Target, a Rieske domain-containing protein from Actinomycetes (possibly just one domain of it): MLKELCPVDAVATGEAARFEFASAAGNAIAIALVHSESGNWYALEDRCSHGRFKLSDGFVDEETIECTRHGAVFDLATGDPRTLPATKPVKTYPTHVRSGSVFVELDAD

Starting nanobody (VHH): DVQLQESGGGLVQAGGSLRLSCAASGSIDSINMIGWWRQAPGKEREFVARILNRRSTRLADSVKGRFTISIDSAENTLALQMNRLKPEDTAVYYCFAQEGGLYWGQGTQVTVSS

Here is the predicted structure of the unmutated complex.
């Protein structure tokens, strides 16, 4: 299901923003929308899999986002951890840019 | 849901100042993205300023040095202080918030006469 997040000009390169939704099942979903330094858009679960900190508060690079606590680094495209202490990937969501807005695909389940 | 209501628009001479306010129905300190867009007649809505994660502000290049965006926690309002206004600033100014969805105010007209 496509969800409109924001206008493209709301999140600059190198920024991440948090968005919260209810899933189709009614569970809370928190999304970190990332506008990478290379100009690409990514959406990830806004929770560092290493701990309970928001990934959207992290440092954004061209291909990675670094959690503010303990320096865990995740690949933006895959959610895979690139550094310890994280060992579990973060869930990713497809993004789309249409008519000047950024959209995310949320799962039905 | 967030309800947004703008106020403070009006007619002002070039070089003058206006302060826009946006009242939010929920706690403004809990909203991750809140800001201002504007739309002049016959033009697309354009970015003016926003606060991200209650700490990161960004202003459009065309208003830097003239406009200031801030949150007044005591009043639970978003403010846009507009100084040294130009005729090019004439537009309807919309308050915008993102909290689970996109929320726009009804807009307030700002008209800058030469």
């Amino acid at each position: 299901m496509l969800k409109e997040l924001c206008p493209v000009d709301a999140v600059a390169t190198g920024e991440a923003a948090r968005f919260e939704f209810a899933s189709a099942a009614g569970n809370a979903i928190a999304i970190a929308l990332v506008h990478s330094e290379s100009g690409n858009w990514y959406a990830l679960e806004d929770r560092c899999s290493h701990g309970r900190f928001k990934l959207s508060d992290g440092f954004v690079d061209e291909e990675t986002i670094e959690c503010t606590r303990h320096g865990a680094v995740f690949d933006l495209a895959t959610g895979d951890p690139r550094t310890l202490p994280a060992t579990k990937p973060v869930k990713t969501y497809p993004t789309h840019v249409r008519s000047g807005s950024v959209f995310v695909e949320l799962d039905a389940d | 849901d967030v309800q947004l209501q703008e106020s403070g628009g009006g007619l002002v001479q070039a070089g003058g100042s206006l302060r826009l306010s946006c009242a939010a129905s929920g706690s403004i300190d809990s909203i991750n993205m809140i800001g201002w867009w504007r739309q002049a007649p016959g033009k697309e809505r354009e970015f003016v300023a926003r606060i991200l994660n209650r700490r990161s502000t960004r202003l459009a290049d065309s208003v830097k040095g003239r406009f200031t965006i801030s949150i007044d926690s005591a009043e639970n309002t978003l403010a846009l202080q507009m100084n040294r206004l130009k005729p090019e600033d004439t537009a309807v100014y919309y308050c915008f918030a993102q909290e689970g969805g996109l929320y726009w105010g009804q807009g307030t007209q700002v008209t800058v006469s030469s």

The site lay mainly along the target's N-terminal stretch, from Lys3 to Phe21. It offered exposed strand backbone, a nonpolar patch around Leu5, Pro7, Ala10 and Phe19, and the acidic side chains of Glu4, Asp9, Glu15 and Glu20. The nanobody met it with all three CDRs and some framework residues. Numbering is sequential along each chain and follows no antibody scheme. All structures and outcomes here were computed, and none was checked by experiment.

The first variant put asparagine in place of Gln98 in the binder's CDR3. The glutamine hydrogen-bonded to the backbone of target Leu5 and rested against Leu5 and Phe19. Predicted binding was about the same, so the starting design remained the running best. Asn98 kept the hydrogen bond and the Phe19 contact, suggesting that a shorter amide could do much the same job.

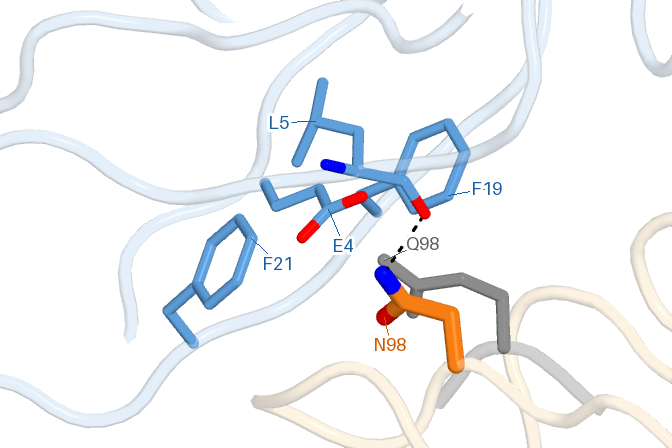
Asparagine (orange) in place of Gln98 (gray), with target Glu4, Leu5, Phe19 and Phe21 in blue. Each close-up shows one of several predicted models, with close polar atoms joined by dashes; a bond that most other predictions lack is treated as absent in the text.

Next came histidine in place of the same Gln98, with its contacts to target Leu5 and Phe19. This too ranked about level and was not kept. The ring lost the backbone hydrogen bond but lay against target Leu5, Phe19 and Phe21. Extra nonpolar contact may have made up for the missing bond.

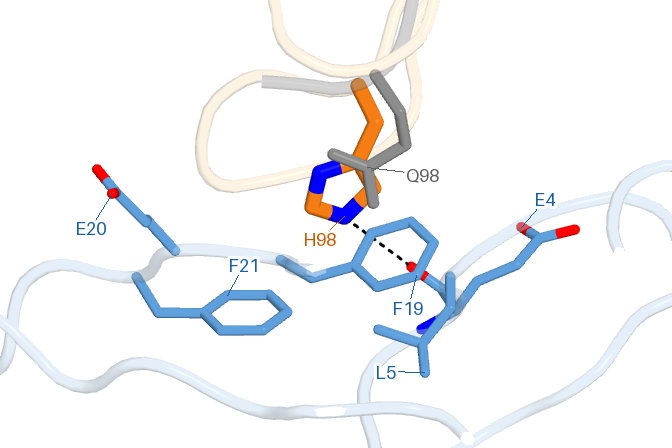
Histidine in place of Gln98, with target Leu5, Phe19 and Phe21.

Arginine was then tried in place of Leu102, a CDR3 residue that touched target Glu4 and Leu5. The variant was predicted to bind far worse. It yielded no reliable model of the complex, so there were no new contacts to inspect. Pairing with Glu4 looked plausible on paper, but a long, charged side chain may have been hard to fit against this strand.

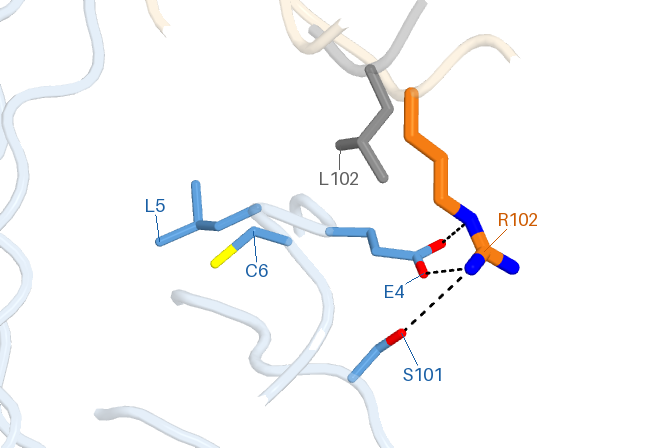
Arginine in place of Leu102, with target Glu4, Leu5 and Cys6.

Aspartate in place of Leu102 brought the opposite charge to that spot beside target Glu4 and Leu5. It also ranked far worse, and its placement on the target was uncertain. Repulsion from Glu4 could have contributed, but since both charges fared badly, the cost of shielding a charge from water was a simpler guess.

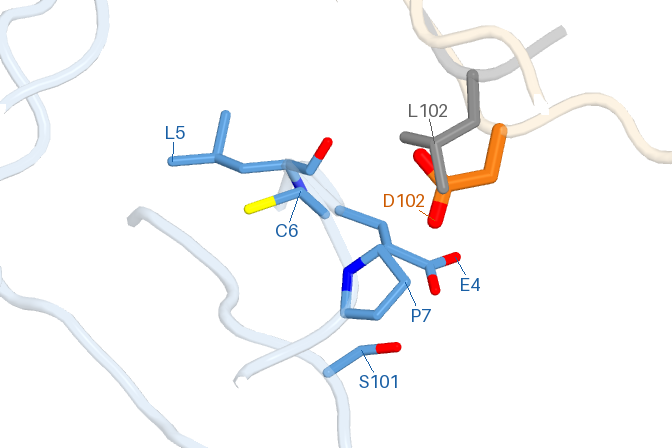
Aspartate in place of Leu102, with target Glu4, Leu5, Cys6 and Pro7.

Another variant had glutamate in place of Gln98, the amide that bonded to the target's Leu5 backbone. The substitution was expected to reduce affinity sharply, and no trustworthy binding arrangement emerged. Glutamate has nearly the shape of glutamine, so charge was the likely cause. Amides and histidine can stay neutral, whereas a carboxylate would sit near nonpolar Leu5 and Phe19 on an already acidic surface.

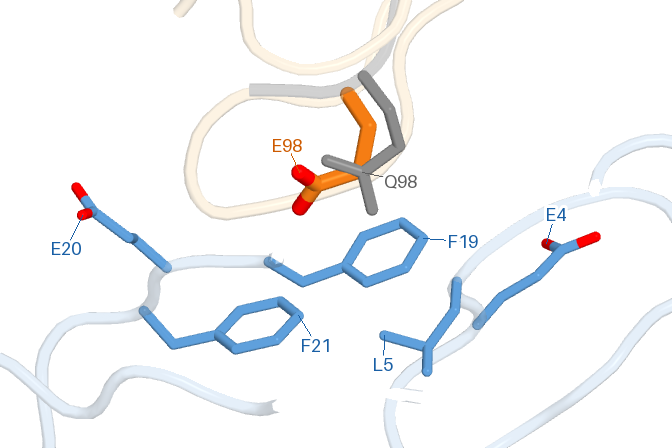
Glutamate in place of Gln98, with target Glu4, Leu5, Phe19 and Glu20.

In CDR2, asparagine went in place of the binder's Ser56, which hydrogen-bonded to target Glu15. This variant was predicted to bind better and became the running best. Yet Asn56 made no consistent contact with the target, and binder Arg54 now sat near the like-charged target Lys54. These contacts did not explain the gain, though the serine's hydrogen bond appeared dispensable.

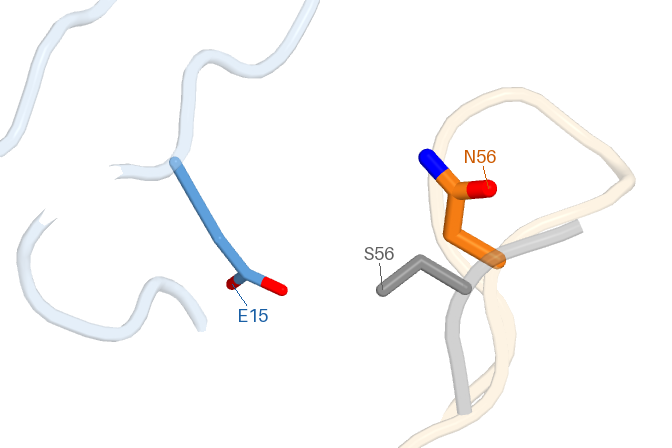
Asparagine in place of binder Ser56, with target Glu15.

On that background, phenylalanine was tested in place of Leu52, a CDR2 residue nestled against target Glu15 and Ala17. The modelled interaction got much weaker. Phe52 touched only Ala17, while binder Asn32 lost its packing against target Arg18 and binder Arg55 lost a salt bridge to target Asp57. The rigid ring probably fitted this spot poorly and disturbed its neighbours.

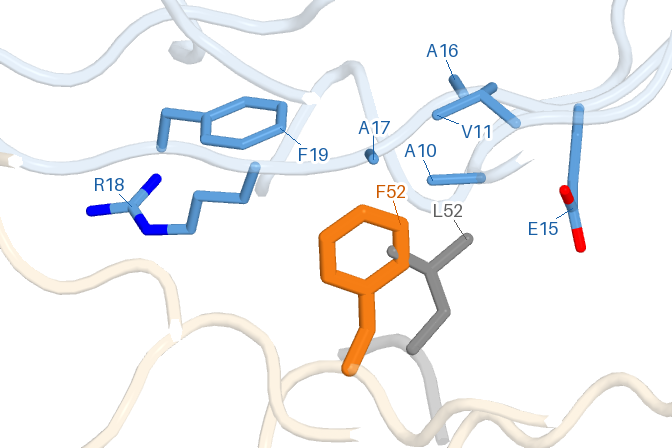
Phenylalanine in place of Leu52, with target Glu15, Ala16 and Ala17.

The following variant carried leucine in place of Met33 in CDR1. In the running best, the methionine touched target Cys6 and Ala10. The change was expected to enhance affinity and was carried forward alongside Asn56. Leu33 contacted target Ala10 and Phe19, as methionine had in the starting design, so the contacts alone said little. A branched, less flexible side chain may have filled this nonpolar patch at a lower cost in lost motion.

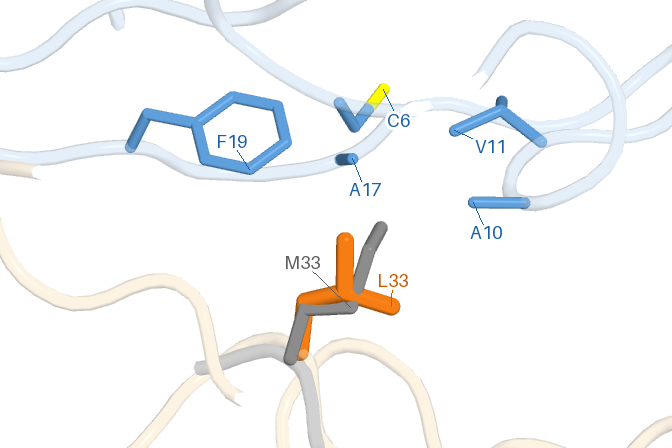
Leucine in place of Met33, with target Cys6, Ala10 and Phe19.

With Leu33 present, phenylalanine was again put in place of Leu52, which still lay against target Glu15 and Ala17. Once more it ranked far worse. The ring kept only Ala17, and the salt bridge from binder Arg55 to target Asp57 disappeared again. New framework contacts with target Pro7 and Asp9 did not compensate. The repeat pointed to a misfit at position 52 itself.

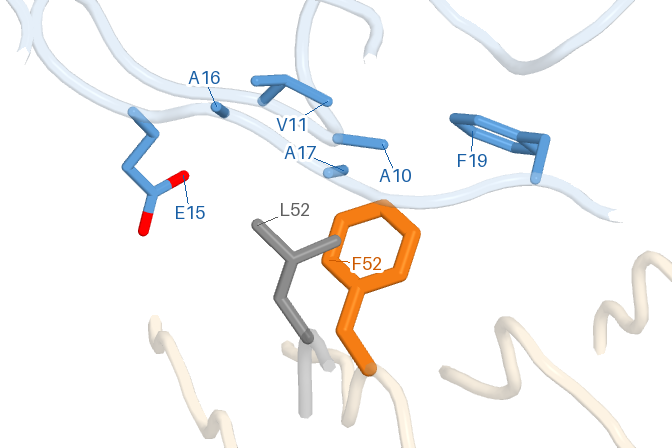
Phenylalanine in place of Leu52 on the Leu33 background, with target Glu15 and Ala17.

Arginine in place of Asn53 altered a CDR2 residue that, in the running best, hydrogen-bonded to the backbone of target Ala16 and Arg18. This variant was predicted to bind much more weakly. Arg53 found no stable partner, and binder residues 32, 33 and 52 lost packing against target Arg18, Phe19 and Glu15, respectively. Arginine can donate hydrogen bonds, but it was probably too long to stand in for a compact amide so close to the strand.

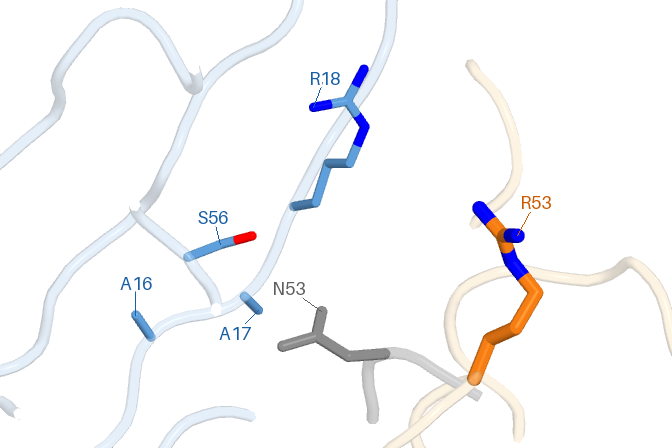
Arginine in place of Asn53, with target Ala16, Ala17 and Arg18.

Isoleucine in place of Asn53 offered a nonpolar side chain where the amide had bonded to target Ala16 and Arg18. Predicted binding was far worse here as well. Ile53 had no lasting target contact, and binder Asn32 shifted from target Arg18 toward Phe19 and Glu20. Both replacements lost the backbone bonds, which suggested that Asn53 helped hold the loops in register along the strand.

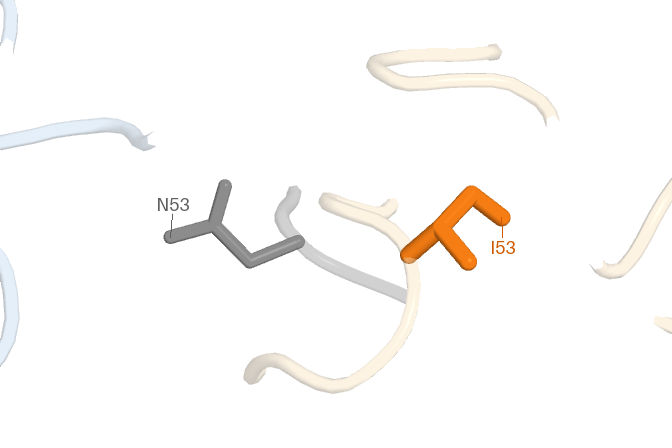
Isoleucine in place of Asn53, with the old binder laid onto the new pose and no target residue close enough to draw.

Valine was next, in place of Leu52 and its contacts with target Glu15 and Ala17. The modelled interaction weakened greatly. Like phenylalanine, valine touched Ala17 but missed Glu15, and small gains elsewhere did not offset this. With a larger and a smaller hydrophobic residue both faring badly, leucine's particular reach and shape seemed to matter.

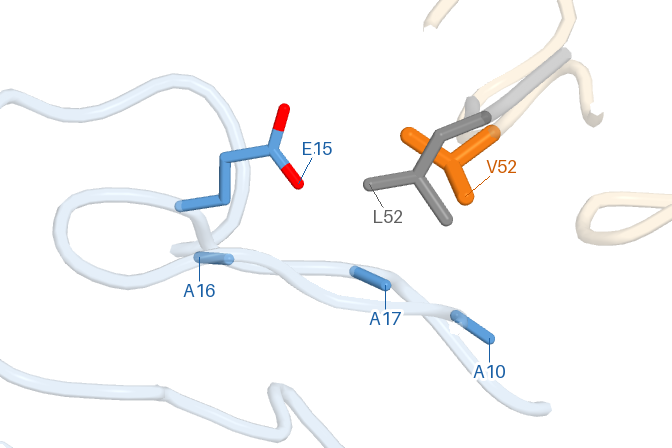
Valine in place of Leu52, with target Ala10, Glu15 and Ala17.

Arginine in place of Leu52 set a positive charge where leucine had met target Glu15 and Ala17. It ranked far worse, and the complex could not be modelled with confidence. Glu15 already had a salt-bridge partner in binder Arg50, so another arginine may have added crowding while giving up leucine's fit.

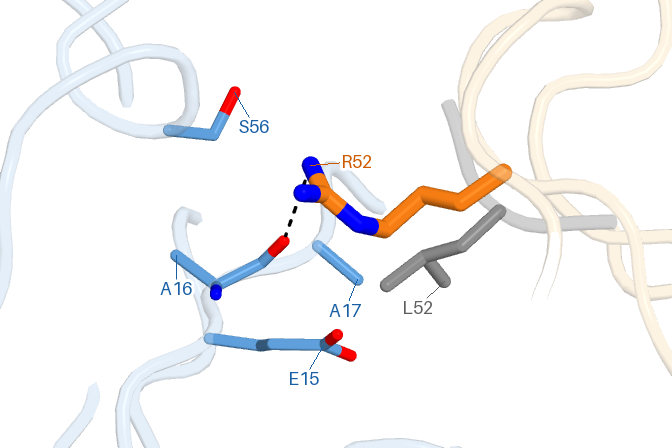
Arginine in place of Leu52, with target Glu15, Ala16 and Ala17.

Arginine in place of Leu102 was then revisited on the running best, where the leucine touched only target Glu4. A large drop in affinity was predicted, again without a dependable structure. Asn56 and Leu33 had apparently made this position no more welcoming to a bulky, charged residue.

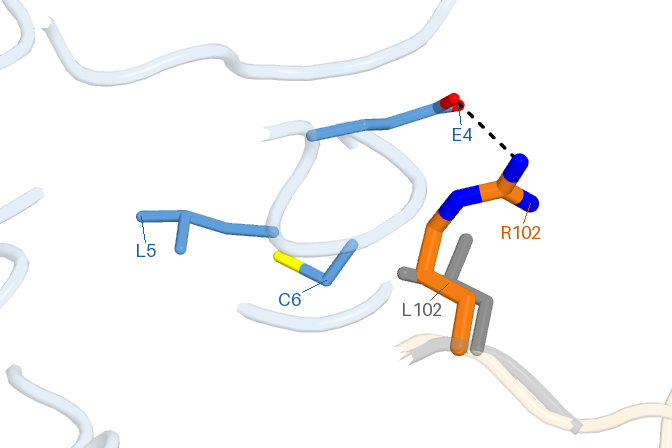
Arginine in place of Leu102 on the updated background, with target Glu4, Leu5 and Cys6.

In CDR1, aspartate was placed where Asn32 had leaned against target Arg18. The variant was predicted to bind worse. Asp32 formed no salt bridge with that arginine, instead touching target Phe19 and hydrogen-bonding to the Glu20 backbone. Binder Asn53 lost its bond to target Ala16, and binder Leu52 lost contact with target Glu15. The shift in CDR1 may thus have cost CDR2 some of its hold.

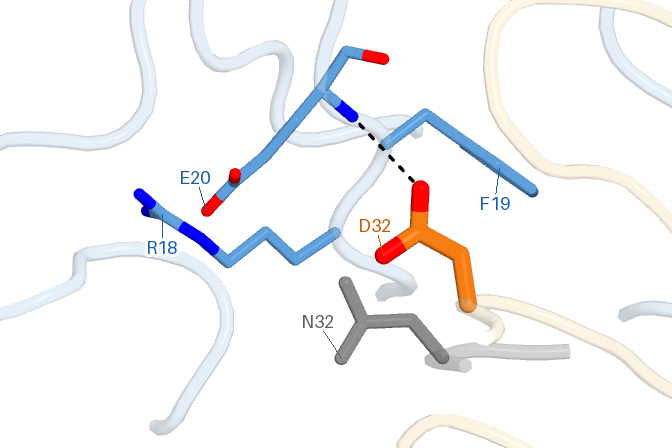
Aspartate in place of Asn32, with target Arg18, Phe19 and Glu20.

Alanine in place of Leu102 shortened the side chain that rested on target Glu4. This variant was predicted to bind more tightly and became the running best. Ala102 still touched Glu4, binder Asn32 gained a hydrogen bond to the target's Arg18 backbone, and binder Leu33 and Phe96 both reached target Cys6. The salt bridge from binder Arg55 to target Asp57 was lost, so it was apparently not essential. A small, neutral residue may have let the binder settle more snugly, consistent with the poor showing of arginine and aspartate here.

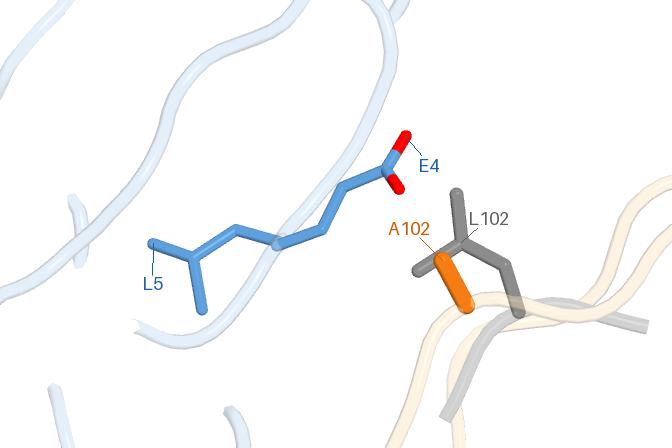
Alanine in place of Leu102, with target Glu4 and Leu5.

That last variant was the best overall, combining leucine in place of Met33, asparagine in place of Ser56 and alanine in place of Leu102. It was predicted to bind far better than the starting nanobody, and its interface was modelled with confidence.

Final nanobody: DVQLQESGGGLVQAGGSLRLSCAASGSIDSINLIGWWRQAPGKEREFVARILNRRNTRLADSVKGRFTISIDSAENTLALQMNRLKPEDTAVYYCFAQEGGAYWGQGTQVTVSS

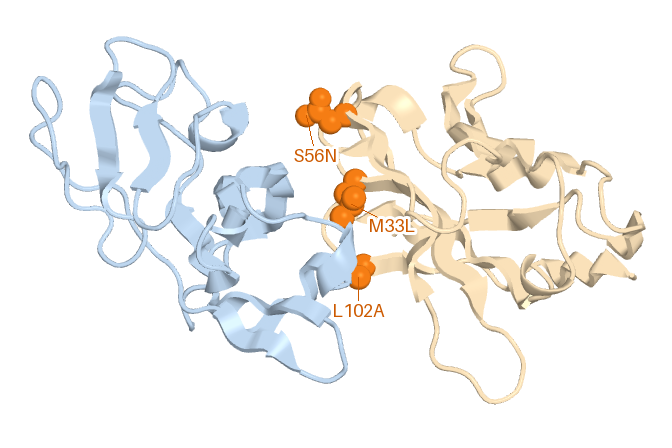
The final complex, with the target pale blue, the binder pale orange and the side chains that differ from the start as orange spheres.

For this target, the predictions favored neutral, well-fitted side chains along the exposed strands. In the binder, that meant leucine at 33 over target Cys6, Ala10 and Phe19, leucine at 52 against Glu15 and Ala17, and asparagine at 53 and 32 to bond with the backbone around Ala16 and Arg18. Position 98, by target Leu5 and Phe19, accepted glutamine, asparagine or histidine. Position 102 did best with alanine, and 56 preferred asparagine despite making no steady contact.

Binder Trp37, Phe47, Phe96 and Trp104 covered the target's Cys6 to Ala10 segment, binder Arg50 paired with target Glu15, and binder Arg58 touched target Ala12. None of these was varied, so their importance was only inferred from the models. The predictions disfavored resizing Leu52, giving up Asn53's backbone hydrogen bonds, and introducing the charges tried at 32, 52, 53, 98 and 102, even where an oppositely charged target residue lay nearby.